Reading the interface of a minibinder against a DUF2513 protein

The surface this binder covers is a patchwork of two helices and nearby loops, with hydrophobic side chains lying among polar and charged ones. It belongs to the target, a DUF2513 domain-containing protein from Anaerobiospirillum thomasii. All structures and outcomes here are model predictions, and experiments might show something different.

Target sequence: MKRDWILIKEMLLALEEDRFSEYLNTIELPNSVAMNCKTKEALERAKYIQAKNIREHIDLLKESHIIVDVKTDTENINFGLRLTMEGHDLLDSIRDKAIWNKVVSMAQEAGVALSWEVIKAAIPKAIQSIL

Starting binder, 81 residues: SKEIEEMKEDLLKKIVMILVIMPDKLSPEVKSLLEEVSELVEKTEDMEILEKINEIKNKIFSGSGSNKEIAELLKEVLKAA

A model of the two together, with the target as the first chain:
Amino acid sequence: MKRDWILIKEMLLALEEDRFSEYLNTIELPNSVAMNCKTKEALERAKYIQAKNIREHIDLLKESHIIVDVKTDTENINFGLRLTMEGHDLLDSIRDKAIWNKVVSMAQEAGVALSWEVIKAAIPKAIQSIL
Amino acid sequence: SKEIEEMKEDLLKKIVMILVIMPDKLSPEVKSLLEEVSELVEKTEDMEILEKINEIKNKIFSGSGSNKEIAELLKEVLKAA
Repeated sequence: MKRDWILIKEMLLALEEDRFSEYLNTIELPNSVAMNCKTKEALERAKYIQAKNIREHIDLLKESHIIVDVKTDTENINFGLRLTMEGHDLLDSIRDKAIWNKVVSMAQEAGVALSWEVIKAAIPKAIQSIL
Repeated sequence: SKEIEEMKEDLLKKIVMILVIMPDKLSPEVKSLLEEVSELVEKTEDMEILEKINEIKNKIFSGSGSNKEIAELLKEVLKAA
């Protein structure tokens, strides 16, 4: 599974804003994918792939301790999930468009793939370069 | 109609989302009933049935019903079709 950092950012934002269940309920297929689906079978396959990709990213974020299950039944706005402190830190690191773009460009210039370790190492330098 | 086809497309996508991303939150009975409802969505031309399914879908996403309540709602819509 390839990590989709745009999807990750959207998911973390939705969790912080207490709208994750709504996010899942309203997410659409990308236009590029939908336009290429010529049959009902292709469209159903694309929907399944999208859902599986979301499930795999939820699992990845849990395994990484970025999100965790909650056992309260007071709200299900977030699908029984919440951000950890590390999840908030990750979101803070990637929410700023200028910082995020700099982190991405620094990884490209270094010839390294984006990983959580690379992102964490690049953020202080990206902040310094913008100040 | 165009309205019916748009509703079907959305419902089928959301039922797939529910089955793939929520398997641990749903009883085996609810999962089985959702698969049956997905087939009904593909076949039906009844907008009232589709609207009832949409209400159940929203209830699942909001977490506002127990698995038992959701199962009964799904059974009712299958019986009405």

At the start, the binder's first helix lies across target Leu24, Tyr48, Ala51 and Ile54, while its third helix meets target Leu24 and Asn25. Every change is made to the binder, and each candidate is compared with the template, the best design so far.

1. Would threonine in place of Ser66 tighten or loosen the predicted grip on the target? Result: Neither, likely. Neither residue makes steady contact from this loop position, so the extra methyl group has no obvious partner. The template stays.

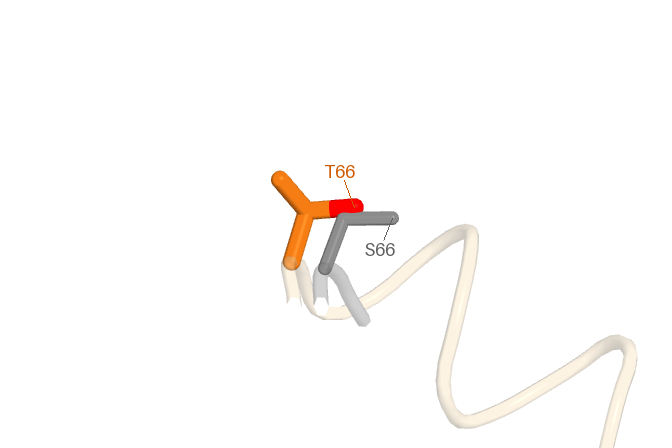
Threonine in place of Ser66, with no target residue near enough to draw; close-ups show the old side chain gray, the new one orange and target residues blue. Dashes in these pictures mark polar contacts in a single prediction; the text counts only contacts that most of the models share.

2. Does predicted binding improve with valine in place of Leu12, arginine in place of Lys13, and tyrosines in place of Val20 and Ile21? Result: No, it declines sharply, and the candidate cannot be placed reliably. In the template, Val20 rests against target Tyr48, Ala51 and Lys52, and Ile21 against target Leu24, Ile54, Arg55 and Phe79. Tyrosines may crowd this patch, but no change is tested alone.

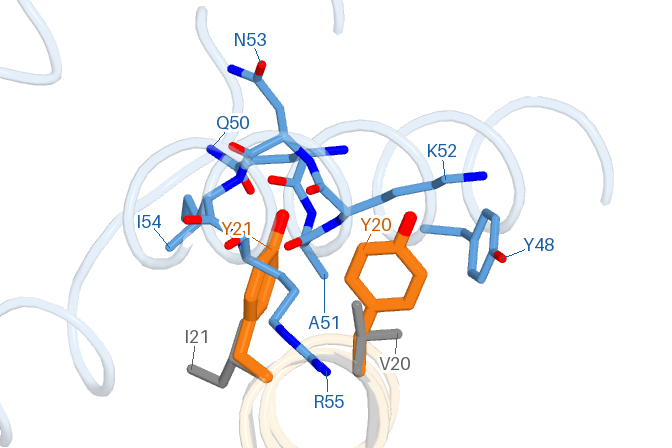
Tyrosines in place of Val20 and Ile21, overlaid on the earlier pose near target Tyr48, Ala51, Ile54 and Arg55.

3. Is serine in place of Asp46 bad news for predicted binding? Result: No, good news: it rises greatly. Neither side chain in this loop holds steady contact with the target, so direct contacts do not explain the gain. Elsewhere, binder Met22 gains target Ile77 and Asn78, binder Leu26 gains target Ile77, and binder Lys25 eases off target Phe79, suggesting an indirect shift in fit. This candidate becomes the template.

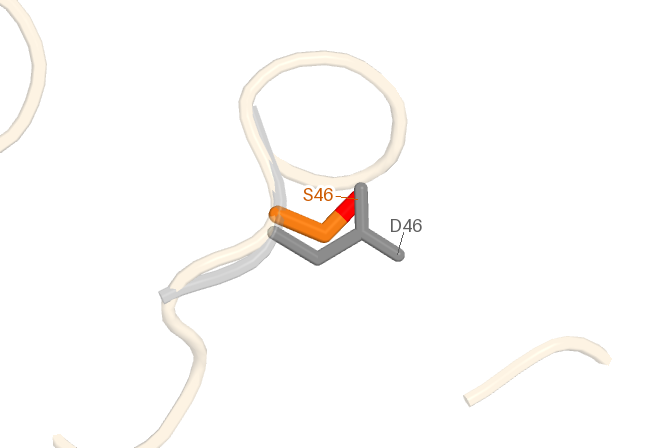
Serine in place of Asp46, with no target residue close enough to show.

4. True or false: tryptophans in place of Glu9 and Leu12, threonine in place of Val20 and alanine in place of Gly63 would outperform the template. Result: False, the candidate is predicted to fall far short, with no trustworthy binding position. The changes put bulky rings near target Lys47, add a hydroxyl by target Tyr48 and Ala51, and restrict a loop backbone that bonded to target Asn76. Any could contribute.

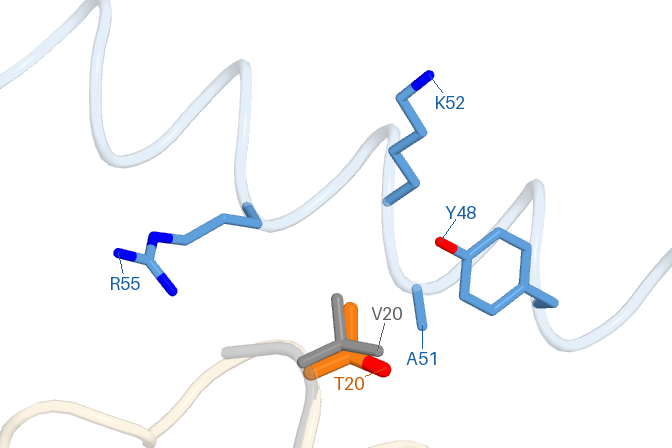
Threonine in place of Val20, with target Tyr48, Ala51, Lys52 and Arg55.

5. Is leucine in place of Phe61 likely to hurt the modelled interaction? Result: Yes, it likely does. From the third helix, Phe61 lies against target Leu24, Asn25 and Phe79, with a backbone hydrogen bond to target Ser21. Leucine keeps these except Leu24, so its shorter reach may matter. Binder Glu42 also moves near target Lys40 and Glu44, mixing attraction with repulsion.

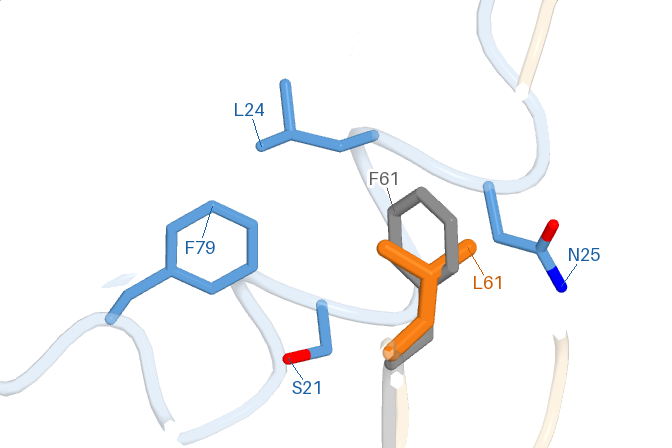
Leucine in place of Phe61, with target Ser21, Leu24, Asn25 and Phe79.

6. Would serine in place of Phe61 tighten or loosen the predicted grip? Result: Loosen it greatly, leaving no dependable model of the complex. A small polar side chain presumably cannot cover target Leu24 and Phe79 as the ring does. Phe61 stays.

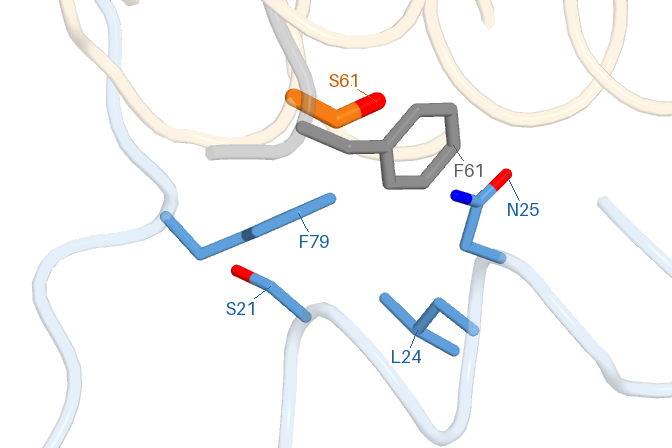
Serine in place of Phe61, overlaid on the earlier pose beside target Leu24, Asn25 and Phe79.

7. Does predicted binding improve with valine in place of Glu9, asparagine in place of Lys13, leucine in place of Lys14 and alanine in place of Lys25? Result: No, it declines steeply. Position 13 loses hydrogen bonds to target Gln50 and the Ile27 backbone, and position 14 loses its bond to the target Asn25 backbone. Binder Asn58 also lets go of that asparagine. These losses plausibly outweigh a new salt bridge from binder Glu5 to target Lys40, though the blame cannot be divided.

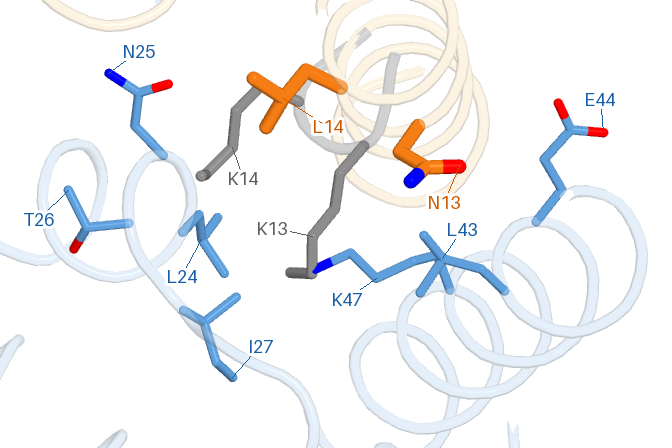
Asparagine in place of Lys13 and leucine in place of Lys14, near target Asn25, Ile27 and Lys47.

8. Is phenylalanine in place of Met22 bad news for predicted binding? Result: Yes, it suffers. From the loop after the first helix, Met22 touches target Ile77, Asn78 and Phe79. The ring meets target Leu24 and Phe79 instead, while binder Ile21 trades target Phe79 for Ala51. A rigid ring may unsettle the neighboring packing.

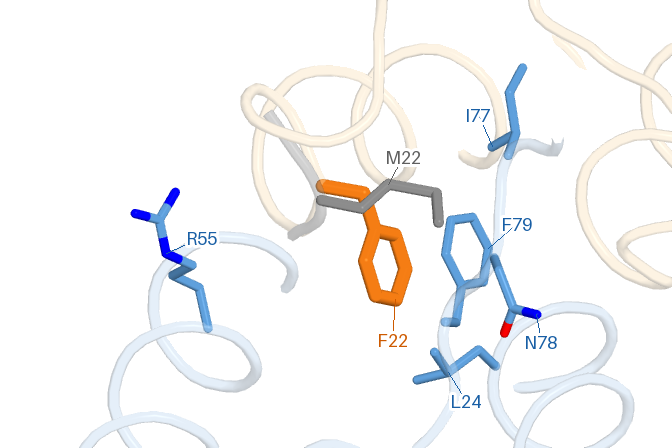
Phenylalanine in place of Met22, with target Leu24, Ile77, Asn78 and Phe79.

9. True or false: alanine in place of Gly65 would outperform the template. Result: False, the two are predicted to tie. This loop residue bonds to target Ile77 backbone to backbone, which alanine does too. The template keeps glycine.

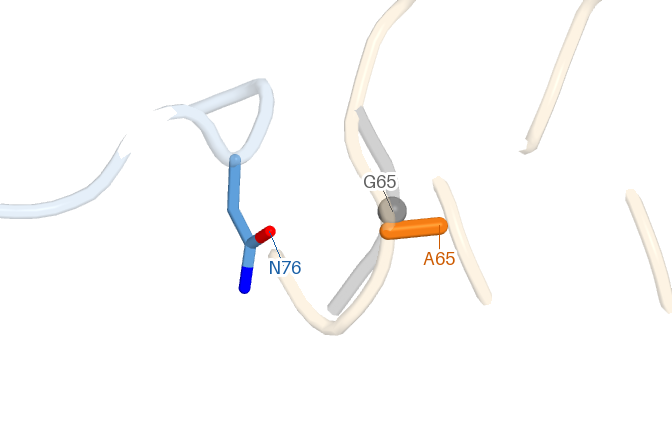
Alanine in place of Gly65, beside target Asn76.

10. Is serine in place of Leu12 likely to hurt the modelled interaction? Result: No, it probably stays the same. Leucine only grazes target Glu44 and Lys47, whereas serine hydrogen-bonds to both. Exposed bonds compete with water and may earn little, and binder Glu42 also approaches the like-charged target Glu44. The template is unchanged.

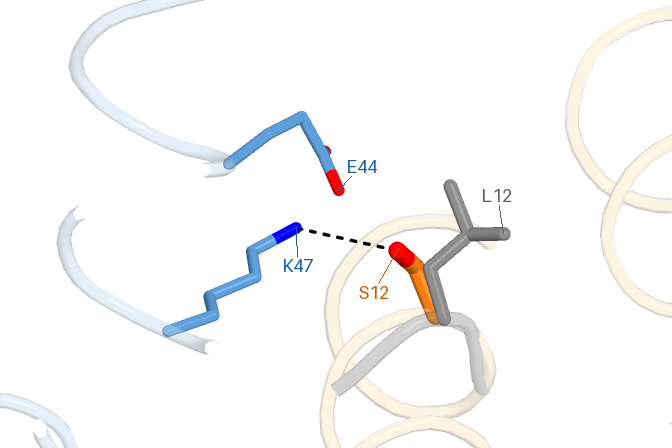
Serine in place of Leu12, with target Glu44 and Lys47.

11. Would histidine in place of Asp10 tighten or loosen the predicted grip? Result: Neither, likely. Aspartate has no steady partner, while histidine bonds to target Glu28, and binder Lys14 gains bonds to the target backbone at Leu24 and Ile27. Perhaps offsetting this, binder Glu9 loses its bond to target Lys47 and binder Val16 leaves target Tyr48. The template stands.

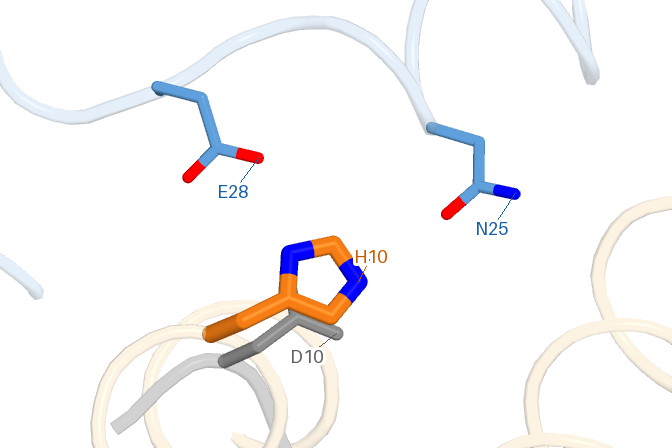
Histidine in place of Asp10, with target Asn25 and Glu28.

12. Does predicted binding improve with histidines in place of Asp10 and Lys13, serine in place of Leu12 and alanine in place of Gly65? Result: Yes, it improves. His13 keeps lysine's contacts with target Glu28, Lys47 and Gln50, but not its bond to the Ile27 backbone. Binder Lys14 now bonds there and to the target Leu24 backbone, while Ser12 bonds to target Glu44 and Lys47. Three of these changes are neutral alone, but His13 is never isolated, so the credit belongs to the set. All four enter the template.

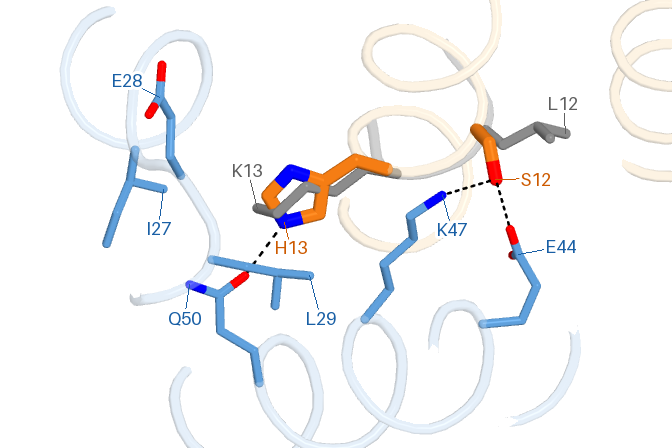
Histidine in place of Lys13 and serine in place of Leu12, with target Glu28, Glu44, Lys47 and Gln50.

13. Is it bad news for predicted binding to put aspartate in place of His13, serine in place of Phe61, isoleucine in place of Ala65 and leucine in place of Glu69? Result: Yes, it suffers badly, and the binder's placement becomes uncertain. Ser61 is already very damaging alone in candidate 6 and may suffice here. Asp13 could also repel target Glu28.

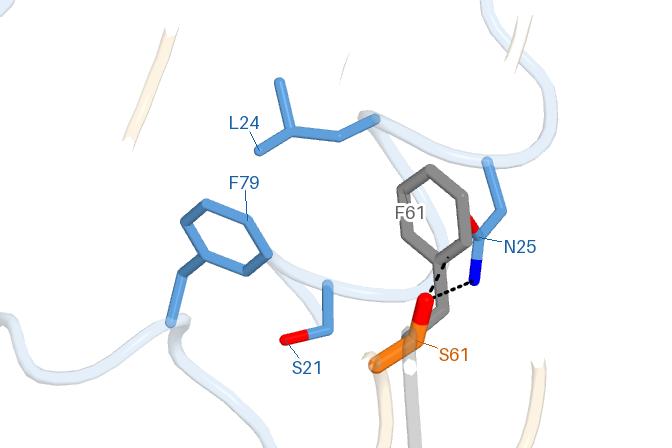
Serine in place of Phe61, near target Ser21, Leu24, Asn25 and Phe79.

14. True or false: leucine in place of Met22 would outperform the template. Result: False, a tie is expected, and Met22 stays. Leucine keeps target Phe79 but gives up Ile77 and Asn78, while binder Pro23 meets target Arg55 and binder Lys25 bonds to the target Asn78 backbone. Losing methionine's extra contacts is therefore unlikely to be the whole explanation for candidate 8.

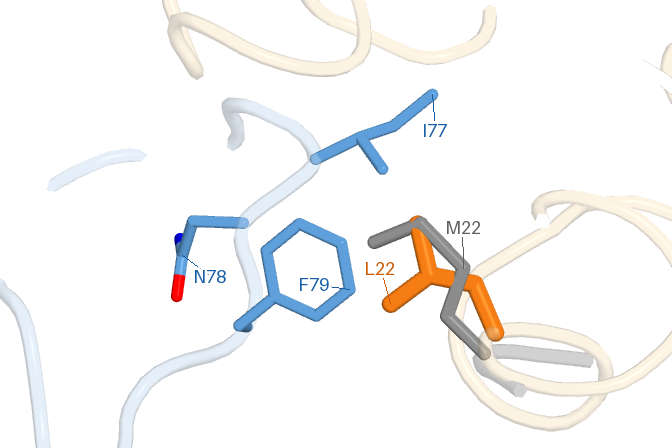
Leucine in place of Met22, with target Ile77, Asn78 and Phe79.

15. Are tyrosines in place of His13 and Lys14, with histidines in place of Phe61 and Ser64, likely to hurt the modelled interaction? Result: Yes, severely. Tyr13 keeps the bond to target Gln50, but Tyr14 lacks lysine's bonds to the target backbone at Leu24, Asn25 and Ile27. His61 leaves target Leu24 and Phe79 for the more polar Ser21 and Glu22. Either loss could matter, and this candidate cannot separate them.

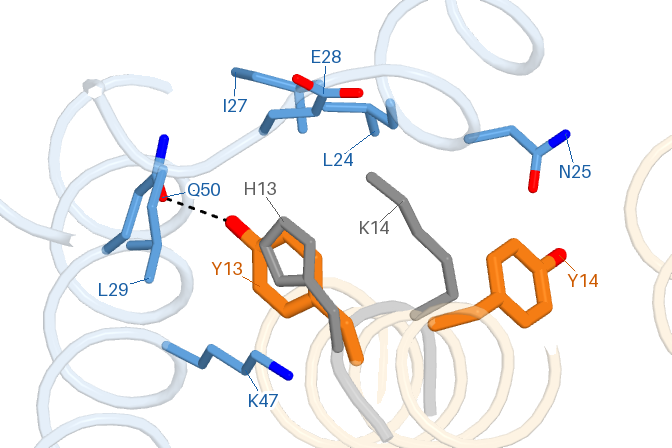
Tyrosines in place of His13 and Lys14, with target Asn25, Ile27, Glu28 and Gln50.

16. Would tyrosine in place of Phe61 tighten or loosen the predicted grip? Result: Neither, likely. The ring still covers target Leu24, Asn25 and Phe79, so its hydroxyl seems tolerated, although binder Lys14 loses its bond to the target Asn25 backbone. Phe61 remains.

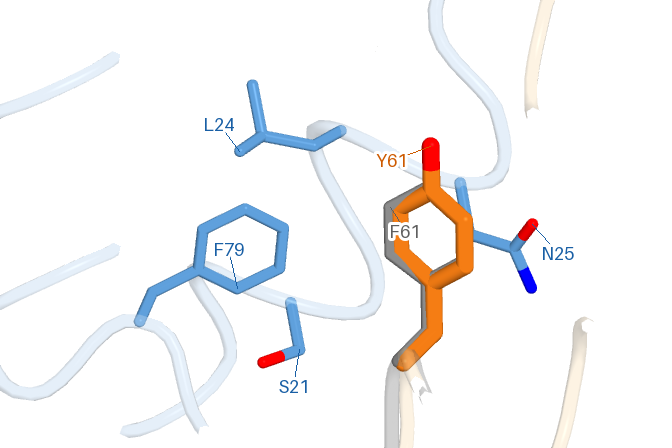
Tyrosine in place of Phe61, with target Ser21, Leu24, Asn25 and Phe79.

17. Does predicted binding improve with serine in place of Glu9, arginine in place of Val20, aspartate in place of Asn58 and methionine in place of Phe61? Result: No, it is on a par, and none is kept. Ser9 swaps a salt bridge to target Lys47 for hydrogen bonding, Arg20 still lies against target Tyr48 and Ala51, and Asp58 loses the bond to target Asn25. Met61 retains phenylalanine's partners, including target Leu24, which suggests that hydrophobic reach matters more than aromaticity.

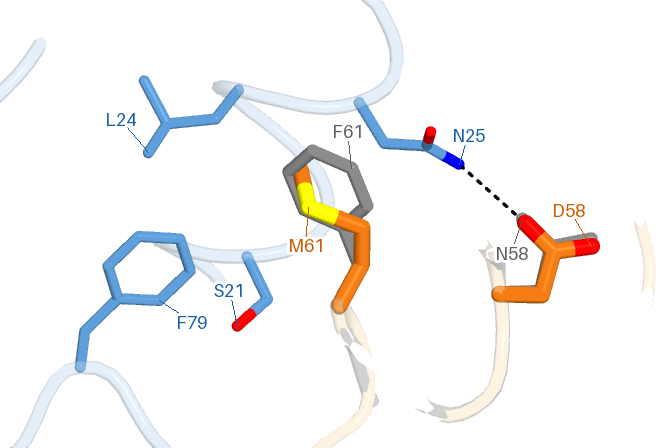
Methionine in place of Phe61 and aspartate in place of Asn58, with target Leu24, Asn25 and Phe79.

18. Is threonine in place of Ser66 bad news for predicted binding on this template? Result: No, it is neutral news. Unlike in candidate 1, Ser66 now touches target Glu75 and bonds through its backbone to target Asn76. Threonine rests against both without that bond, apparently an even trade. Ser66 stays.

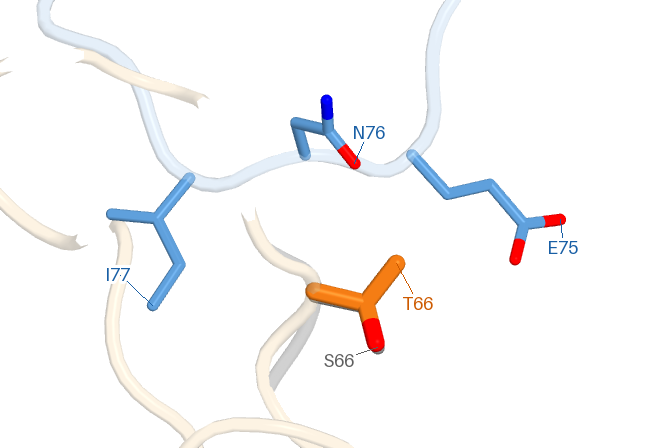
Threonine in place of Ser66, with target Glu75, Asn76 and Ile77.

The best design is candidate 12, which carries His10, Ser12, His13, Ser46 and Ala65. It is predicted to bind far better than the start, with a confidently modelled interface.

Final binder: SKEIEEMKEHLSHKIVMILVIMPDKLSPEVKSLLEEVSELVEKTESMEILEKINEIKNKIFSGSASNKEIAELLKEVLKAA

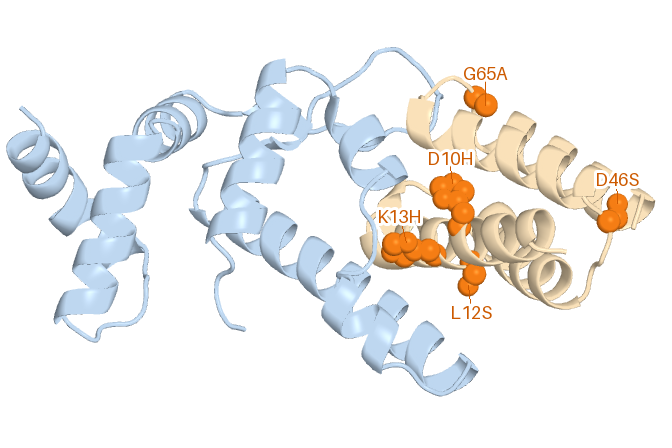
The final complex, with the target pale blue, the binder pale orange and side chains that differ from the start as orange spheres.

What does this target want from a binder? The predictions favor a long, largely nonpolar side chain at binder position 61 that reaches target Leu24 and Phe79. Phenylalanine and tyrosine serve, as does methionine in combination, while leucine and especially serine fall short. Position 22 suits methionine or leucine against target Phe79, rather than phenylalanine. Val16, Val20 and Ile21 cover the patch around target Tyr48, Ala51 and Ile54, though none is tested alone.

Around that core, the predictions favor polar partners: Lys14 for the exposed target backbone from Leu24 to Ile27, and His13, together with its companion changes, for target Gln50. The binder loop at positions 63 to 66 engages target Asn76 and Ile77 mainly through its backbone. Away from the interface, serine is strongly favored over aspartate at position 46. The models advise against shrinking position 61, and urge caution with sets of changes that remove Lys14 or load the first helix with large aromatic rings.